Biochemist: The target is an NLI interacting factor-like phosphatase from Chitinophagaceae.

Target sequence: MLVFLDIDGVMVPVKSHRAPDLLQDGFPVFSTQATQVLNKLVNEQDVTIMLTTSHKANYSLPEWVNIFKARGIQVTNIQSLPENIHHLTRKEEITNWFNLHNISEDFVIIDDCKSLNDLVPYLKNHLVLTSAMVGLTMYHLPEIINIINSSEKLLQ

Starting binder sequence: MARRRRSRRSRRRAARRRARRRRLRDELQLLWYELARLELRGGNGAEIQAVEREIQAVQRALQ

The predicted pose of the binder on its target:
Amino acid sequence: MLVFLDIDGVMVPVKSHRAPDLLQDGFPVFSTQATQVLNKLVNEQDVTIMLTTSHKANYSLPEWVNIFKARGIQVTNIQSLPENIHHLTRKEEITNWFNLHNISEDFVIIDDCKSLNDLVPYLKNHLVLTSAMVGLTMYHLPEIINIINSSEKLLQ
Amino acid sequence: MARRRRSRRSRRRAARRRARRRRLRDELQLLWYELARLELRGGNGAEIQAVEREIQAVQRALQ
Repeated sequence: MLVFLDIDGVMVPVKSHRAPDLLQDGFPVFSTQATQVLNKLVNEQDVTIMLTTSHKANYSLPEWVNIFKARGIQVTNIQSLPENIHHLTRKEEITNWFNLHNISEDFVIIDDCKSLNDLVPYLKNHLVLTSAMVGLTMYHLPEIINIINSSEKLLQ
Repeated sequence: MARRRRSRRSRRRAARRRARRRRLRDELQLLWYELARLELRGGNGAEIQAVEREIQAVQRALQ
């Protein structure tokens, strides 16, 4: 299963008036609920994380594995979208990736960007939209599970 | 009709404002992470102050 994962507004709630709280590695703390949801997916599924975050090119993939591990998430299959050198919107980045890749795996897109509601139906049906100030919560877990089960049923 | 619909031009302007605010929000997060890295490795005061000024400028633009 591919998890297209944003960080800000998903793993890290966004506050407009203060810096995020950090761990000793200098990267922000993940919300407790976001960590719980992601760990439940990782423990129950064969998960590959596909990073969509604006920070994706600032760290190597081994550095990303260590960032997740320091926050209690043990996933070794981390990939990222290409560096956004042309300043594309999140919708354009995701759309372009899917135009260039054929996948047979189940996938989910977890993001706070409301413009993703304008994705084509094939992609929009896999969208879990978070509130940026709260991030990923246990309320989103049923949505993620329903997306996976619906895709699996259509393939069968 | 009890309510007037907004024009397509008005909706496009609102969408562009939301996109600009989103880009500014994303820039602010990038600056917060840059400041964190500078502070972690003992960056000099001039570098830290430059990033802090950029943060303040983006915060004002989000107002």

Structural biologist: Every structure and binding effect here comes from computation rather than experiment.

Biochemist: The first candidate has L to H at position 30, where the binder's leucine rests against target S54 and H55. How does binding change?

Structural biologist: Predicted binding stays about level, so the starting design remains the reference. Histidine keeps the packing and hydrogen-bonds to both residues, without a clear gain.

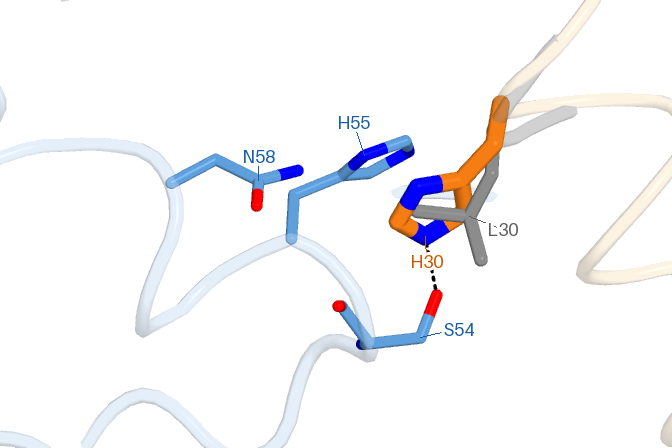
L to H at position 30 near target S54, H55 and N58, with the old side chain gray, the new orange and target residues blue. The close-ups each come from a single predicted structure, whose polar contacts are dashed; the discussion ignores those that don't recur across predictions.

Biochemist: Is the binder improved by L to Y at position 30 with Q to K at position 59? Its second-helix Q59 grazes target S16 and H17.

Structural biologist: It appears not; predicted binding worsens. Y30 finds no stable contact, K59 only brushes S16, and the binder shifts. Tyrosine may be too large here, though either mutation could be responsible.

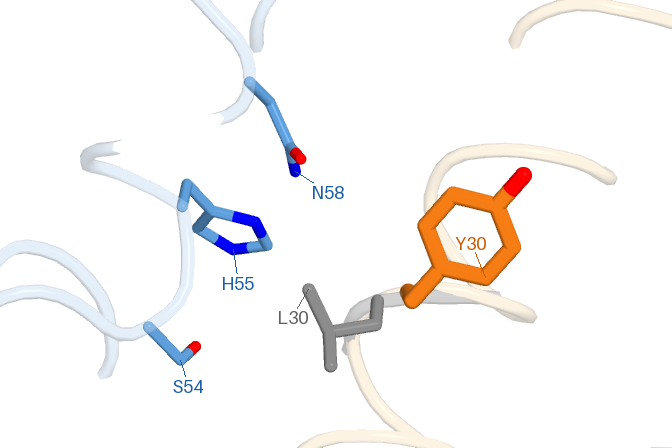
L to Y at position 30, near target S54, H55 and N58.

Biochemist: Binder R22 forms salt bridges with target D6 and D112 and touches C113, near the like-charged R90. Which way does R to N at position 22 move binding?

Structural biologist: Downward, in the prediction. The pose shifts and asparagine merely skims target T89. A short, neutral side chain presumably cannot replace arginine among those aspartates.

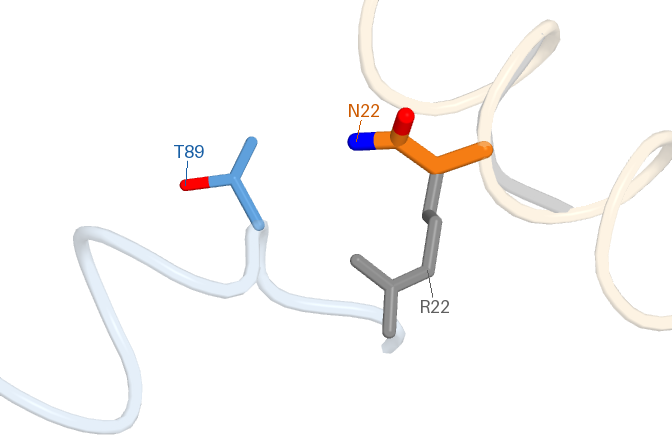
R to N at position 22 near target T89, with the old binder laid onto the new pose.

Biochemist: Binder W32 lies against target R18, A19 and P20. Does W to V at position 32 enhance binding?

Structural biologist: No, predicted binding falls sharply, with no reliable placement of the binder. Valine may be too short to cover that loop, and it favors helices less.

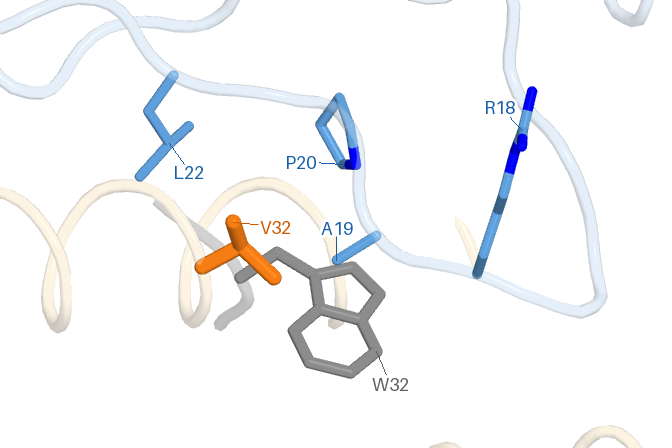
W to V at position 32, near target R18, A19, P20 and L22.

Biochemist: What about W to L at position 32 with L to K at position 40? Binder L40 sits at the fringe of target Q24, D25 and G26.

Structural biologist: Together they severely erode predicted binding, leaving the pose uncertain. This candidate cannot separate the smaller side chain from the added charge.

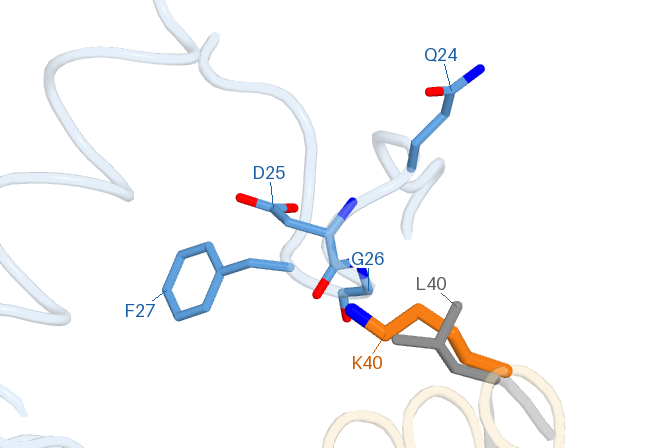
L to K at position 40 near target Q24, D25, G26 and F27, with the variant laid onto the earlier design's pose.

Biochemist: Does Q to W at position 59, beside target S16 and H17, improve the binder?

Structural biologist: It appears not; predicted binding hardly changes. Contacts elsewhere rearrange a little, but tryptophan only grazes S16, so its extra surface probably goes unused.

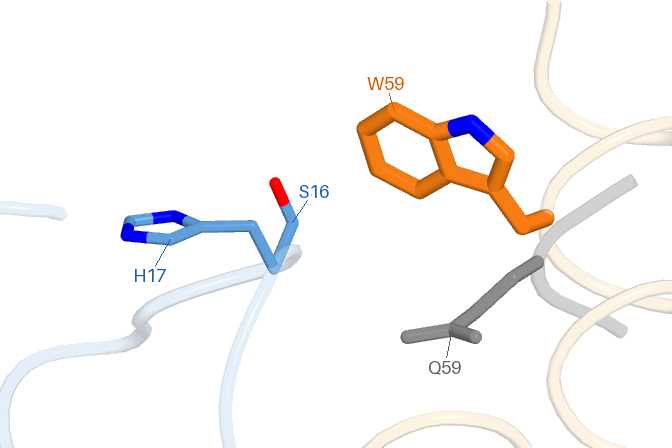
Q to W at position 59, near target S16 and H17.

Biochemist: Binder D26 lightly contacts target S54. Where does D to H at position 26 take binding?

Structural biologist: Steeply downward in the model, with no dependable pose. That faint contact doesn't explain it; aspartate's small size or negative charge may matter.

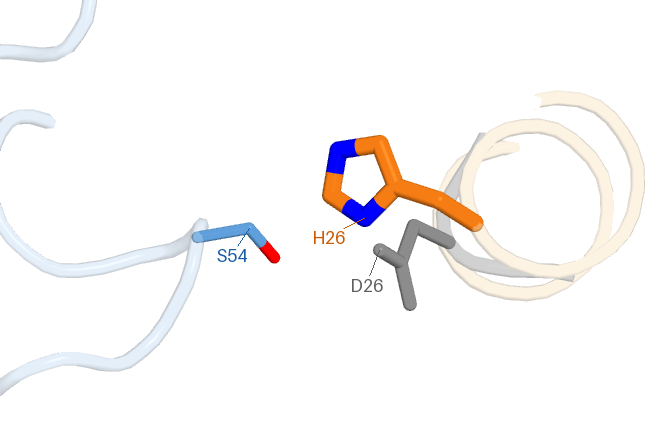
D to H at position 26, near target S54.

Biochemist: Does D to Y at position 26 with L to R at position 30 enhance binding? Both original residues adjoin target S54.

Structural biologist: No, predicted binding drops greatly and no clear pose emerges. Larger side chains might crowd this patch, but their effects are inseparable.

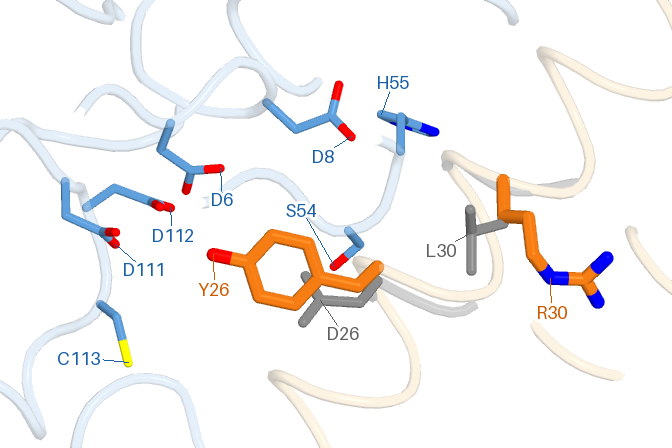
D to Y at position 26 and L to R at position 30 near target S54, H55 and D112, with the variant laid onto the earlier design's pose.

Biochemist: Binder R37 hydrogen-bonds to target Y59. What does R to F at position 37 do?

Structural biologist: It badly erodes predicted binding, and the binder has no convincing position. The site may need a polar side chain, which phenylalanine is not.

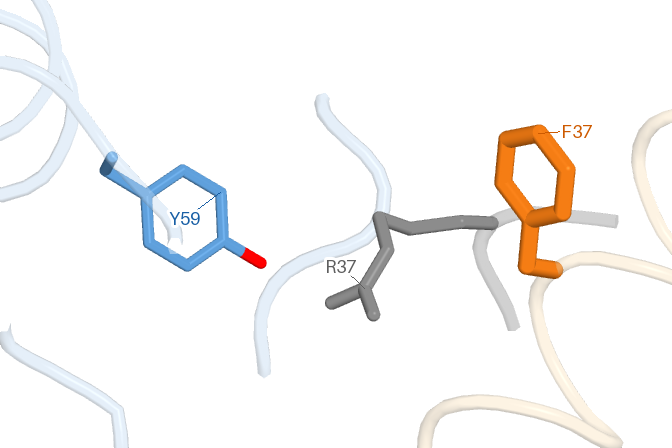
R to F at position 37, near target Y59.

Biochemist: Is the binder improved by R to D at position 18 with L to H at position 30? Its R18 has no lasting target contact, while L30 meets S54 and H55.

Structural biologist: It appears so: predicted binding improves, and this becomes the reference. H30 hydrogen-bonds to target S54 and H55, binder D26 settles against S54, and binder R37 gains a hydrogen bond to the target's G26 backbone. Since histidine alone makes little difference, D18 seems to contribute, alone or jointly. It has no steady contact either, but might temper the helix's dense positive charge.

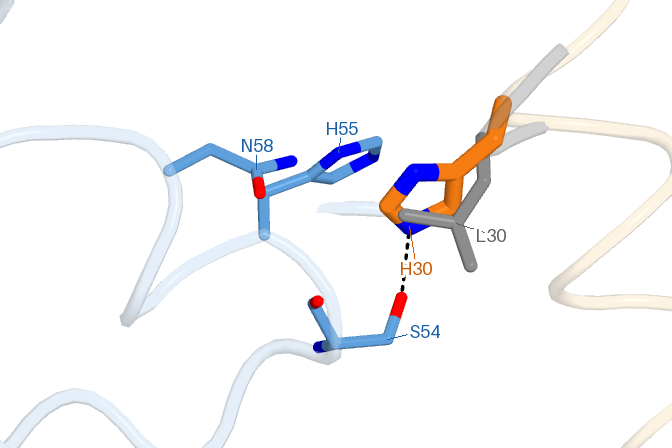
L to H at position 30, near target S54, H55 and N58.

Biochemist: Next come Q to W at position 29 and A to S at position 36. Binder Q29 touches target D8 and V14, and A36 touches L22. Which way does binding go?

Structural biologist: Far downward, by prediction, without a trustworthy pose. Tryptophan may not fit, or serine may suit the nonpolar L22 poorly.

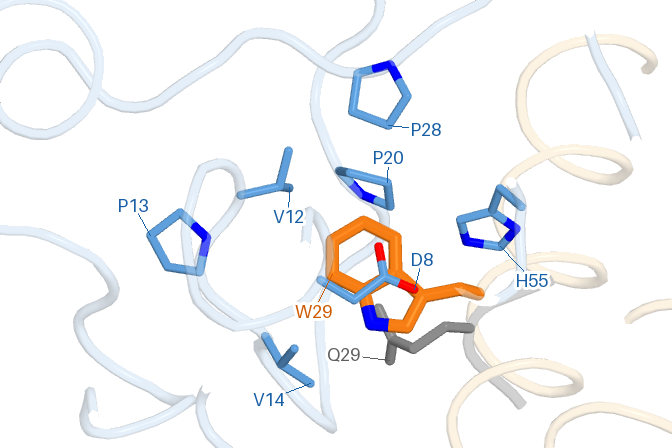
Q to W at position 29, near target D8, V14, P20 and H55.

Biochemist: Does Q to L at position 29 with H to Y at position 30 enhance binding? These replace the contacts with target D8 and V14 and the hydrogen bonds to S54 and H55.

Structural biologist: No, it greatly reduces predicted binding, and the pose is unresolved. Both candidates containing Y30 fare poorly, but leucine beside the charged D8 could also be costly.

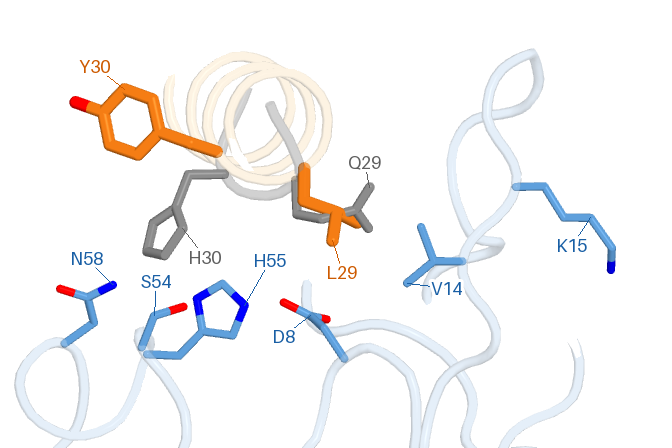
Q to L at position 29 and H to Y at position 30, near target D8, V14, S54 and H55.

Biochemist: Binder R22 now pairs with target D6, D111 and D112, and A36 still meets L22. How do R to N at position 22 and A to K at position 36 affect binding?

Structural biologist: Predicted binding suffers heavily, with no credible pose. The asparagine is already unfavorable alone in the starting design; lysine might add crowding against L22.

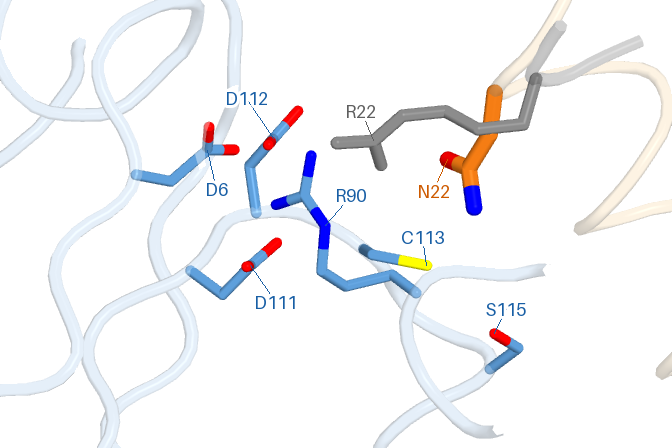
R to N at position 22, near target D6, R90, D111, D112 and C113.

Biochemist: In this reference, binder W32 covers target H17, R18 and A19. Is W to Q at position 32 an improvement?

Structural biologist: It appears not; predicted binding is much worse and the placement is uncertain. Glutamine probably offers the loop too little nonpolar surface.

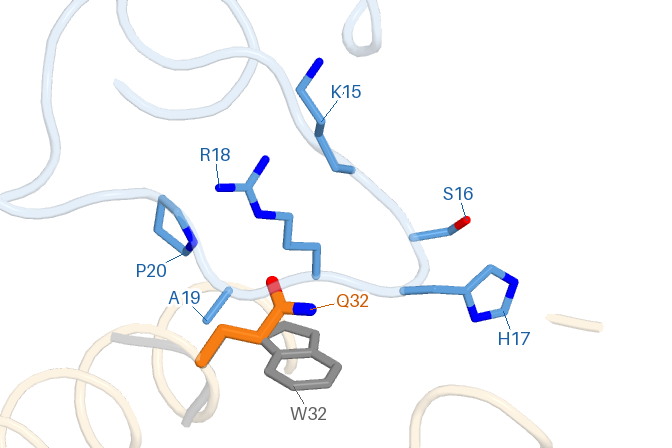
W to Q at position 32, along the target loop from K15 to P20.

Biochemist: Binder R37 now touches target L22 and hydrogen-bonds to Y59 and the G26 backbone. Which direction does binding take with R to N at position 37?

Structural biologist: Upward: predicted binding improves, making this the reference. Asparagine gives up Y59 but keeps the backbone hydrogen bond and nestles against L22 and G26. A compact polar group seems to suit this loop, with neither the charge nor the Y59 bond required.

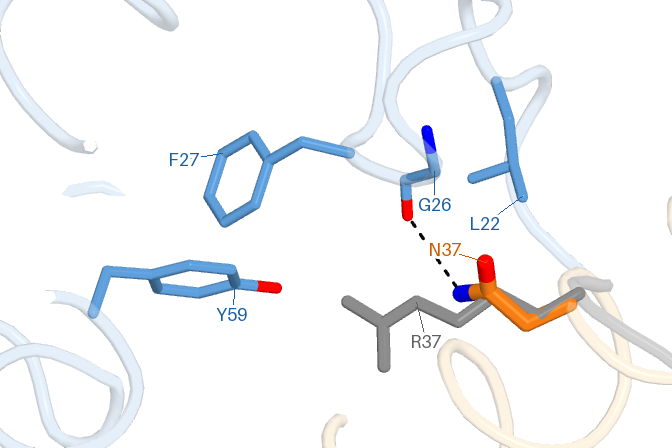
R to N at position 37, near target L22, G26, F27 and Y59.

Biochemist: Binder W32 now spans target S16 through A19. Does W to L at position 32 enhance binding?

Structural biologist: No, predicted binding is essentially unaltered, and the reference keeps tryptophan. Leucine still lies against R18 and A19, suggesting that a sizeable nonpolar side chain suffices in this background.

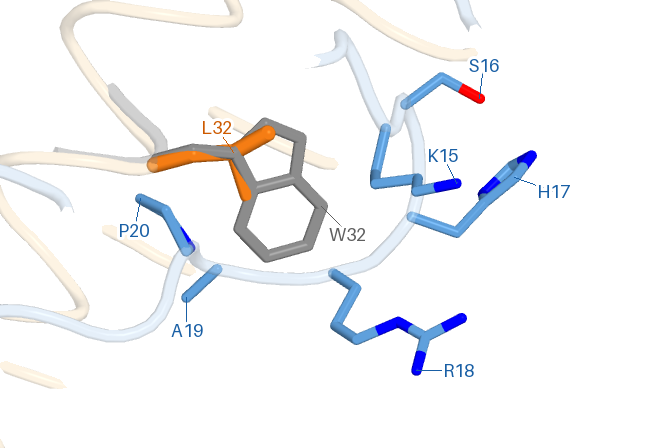
W to L at position 32, along the target loop from K15 to P20.

Biochemist: And W to L at position 32 with R to F at position 41? Binder R41 makes no consistent target contact.

Structural biologist: The pair sharply erodes predicted binding, leaving no reliable pose. Leucine alone is tolerated, which implicates F41 or the combination, though the contacts don't say why.

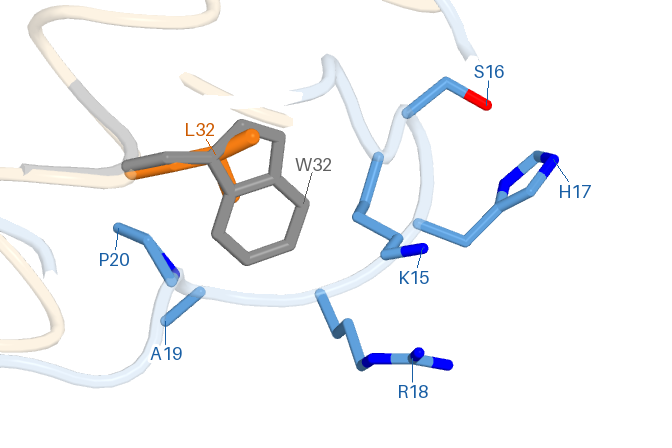
W to L at position 32 near target K15 to P20, with the variant laid onto the earlier design's pose.

Biochemist: Which design is best overall?

Structural biologist: The one with R to D at position 18, L to H at position 30 and R to N at position 37. Its modelled interface is confident, and its predicted binding is far better than the starting design's.

Final binder sequence: MARRRRSRRSRRRAARRDARRRRLRDELQHLWYELANLELRGGNGAEIQAVEREIQAVQRALQ

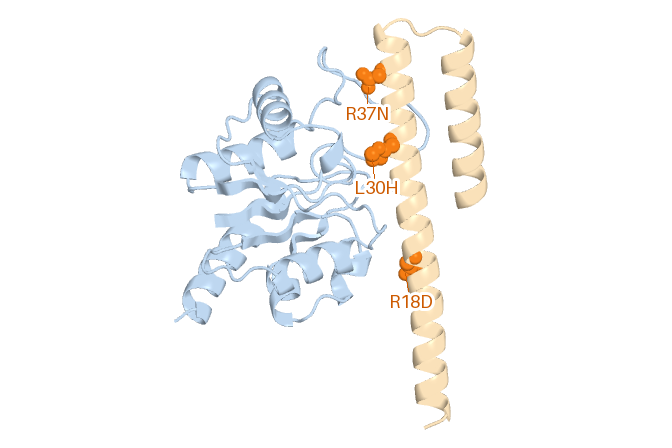
The final complex, with the target pale blue, the binder pale orange and side chains that differ from the start as orange spheres.

Biochemist: What does this target want from a binder?

Structural biologist: The predictions favor an interface carried by the first helix. Binder R22 supplies positive charge to target D6, D111 and D112, while D26 and H30 meet the S54 and H55 patch. Position 32 needs a substantial nonpolar side chain against target R18 and A19: tryptophan or, in the final background, leucine. Position 37 favors a small polar residue that bonds to the target's G26 backbone. Aspartate at binder position 18 is favored alongside H30.

Binder R25 pairs with target D112, Q29 meets D8 and V14, Y33 hydrogen-bonds to D8 and H55, and A36 fits against L22, though none is varied alone.

The predictions disfavor asparagine at binder position 22, histidine at 26, valine or glutamine at 32 and phenylalanine at 37. Tyrosine at 30 and phenylalanine at 41 are also suspect, but appear only in paired mutations.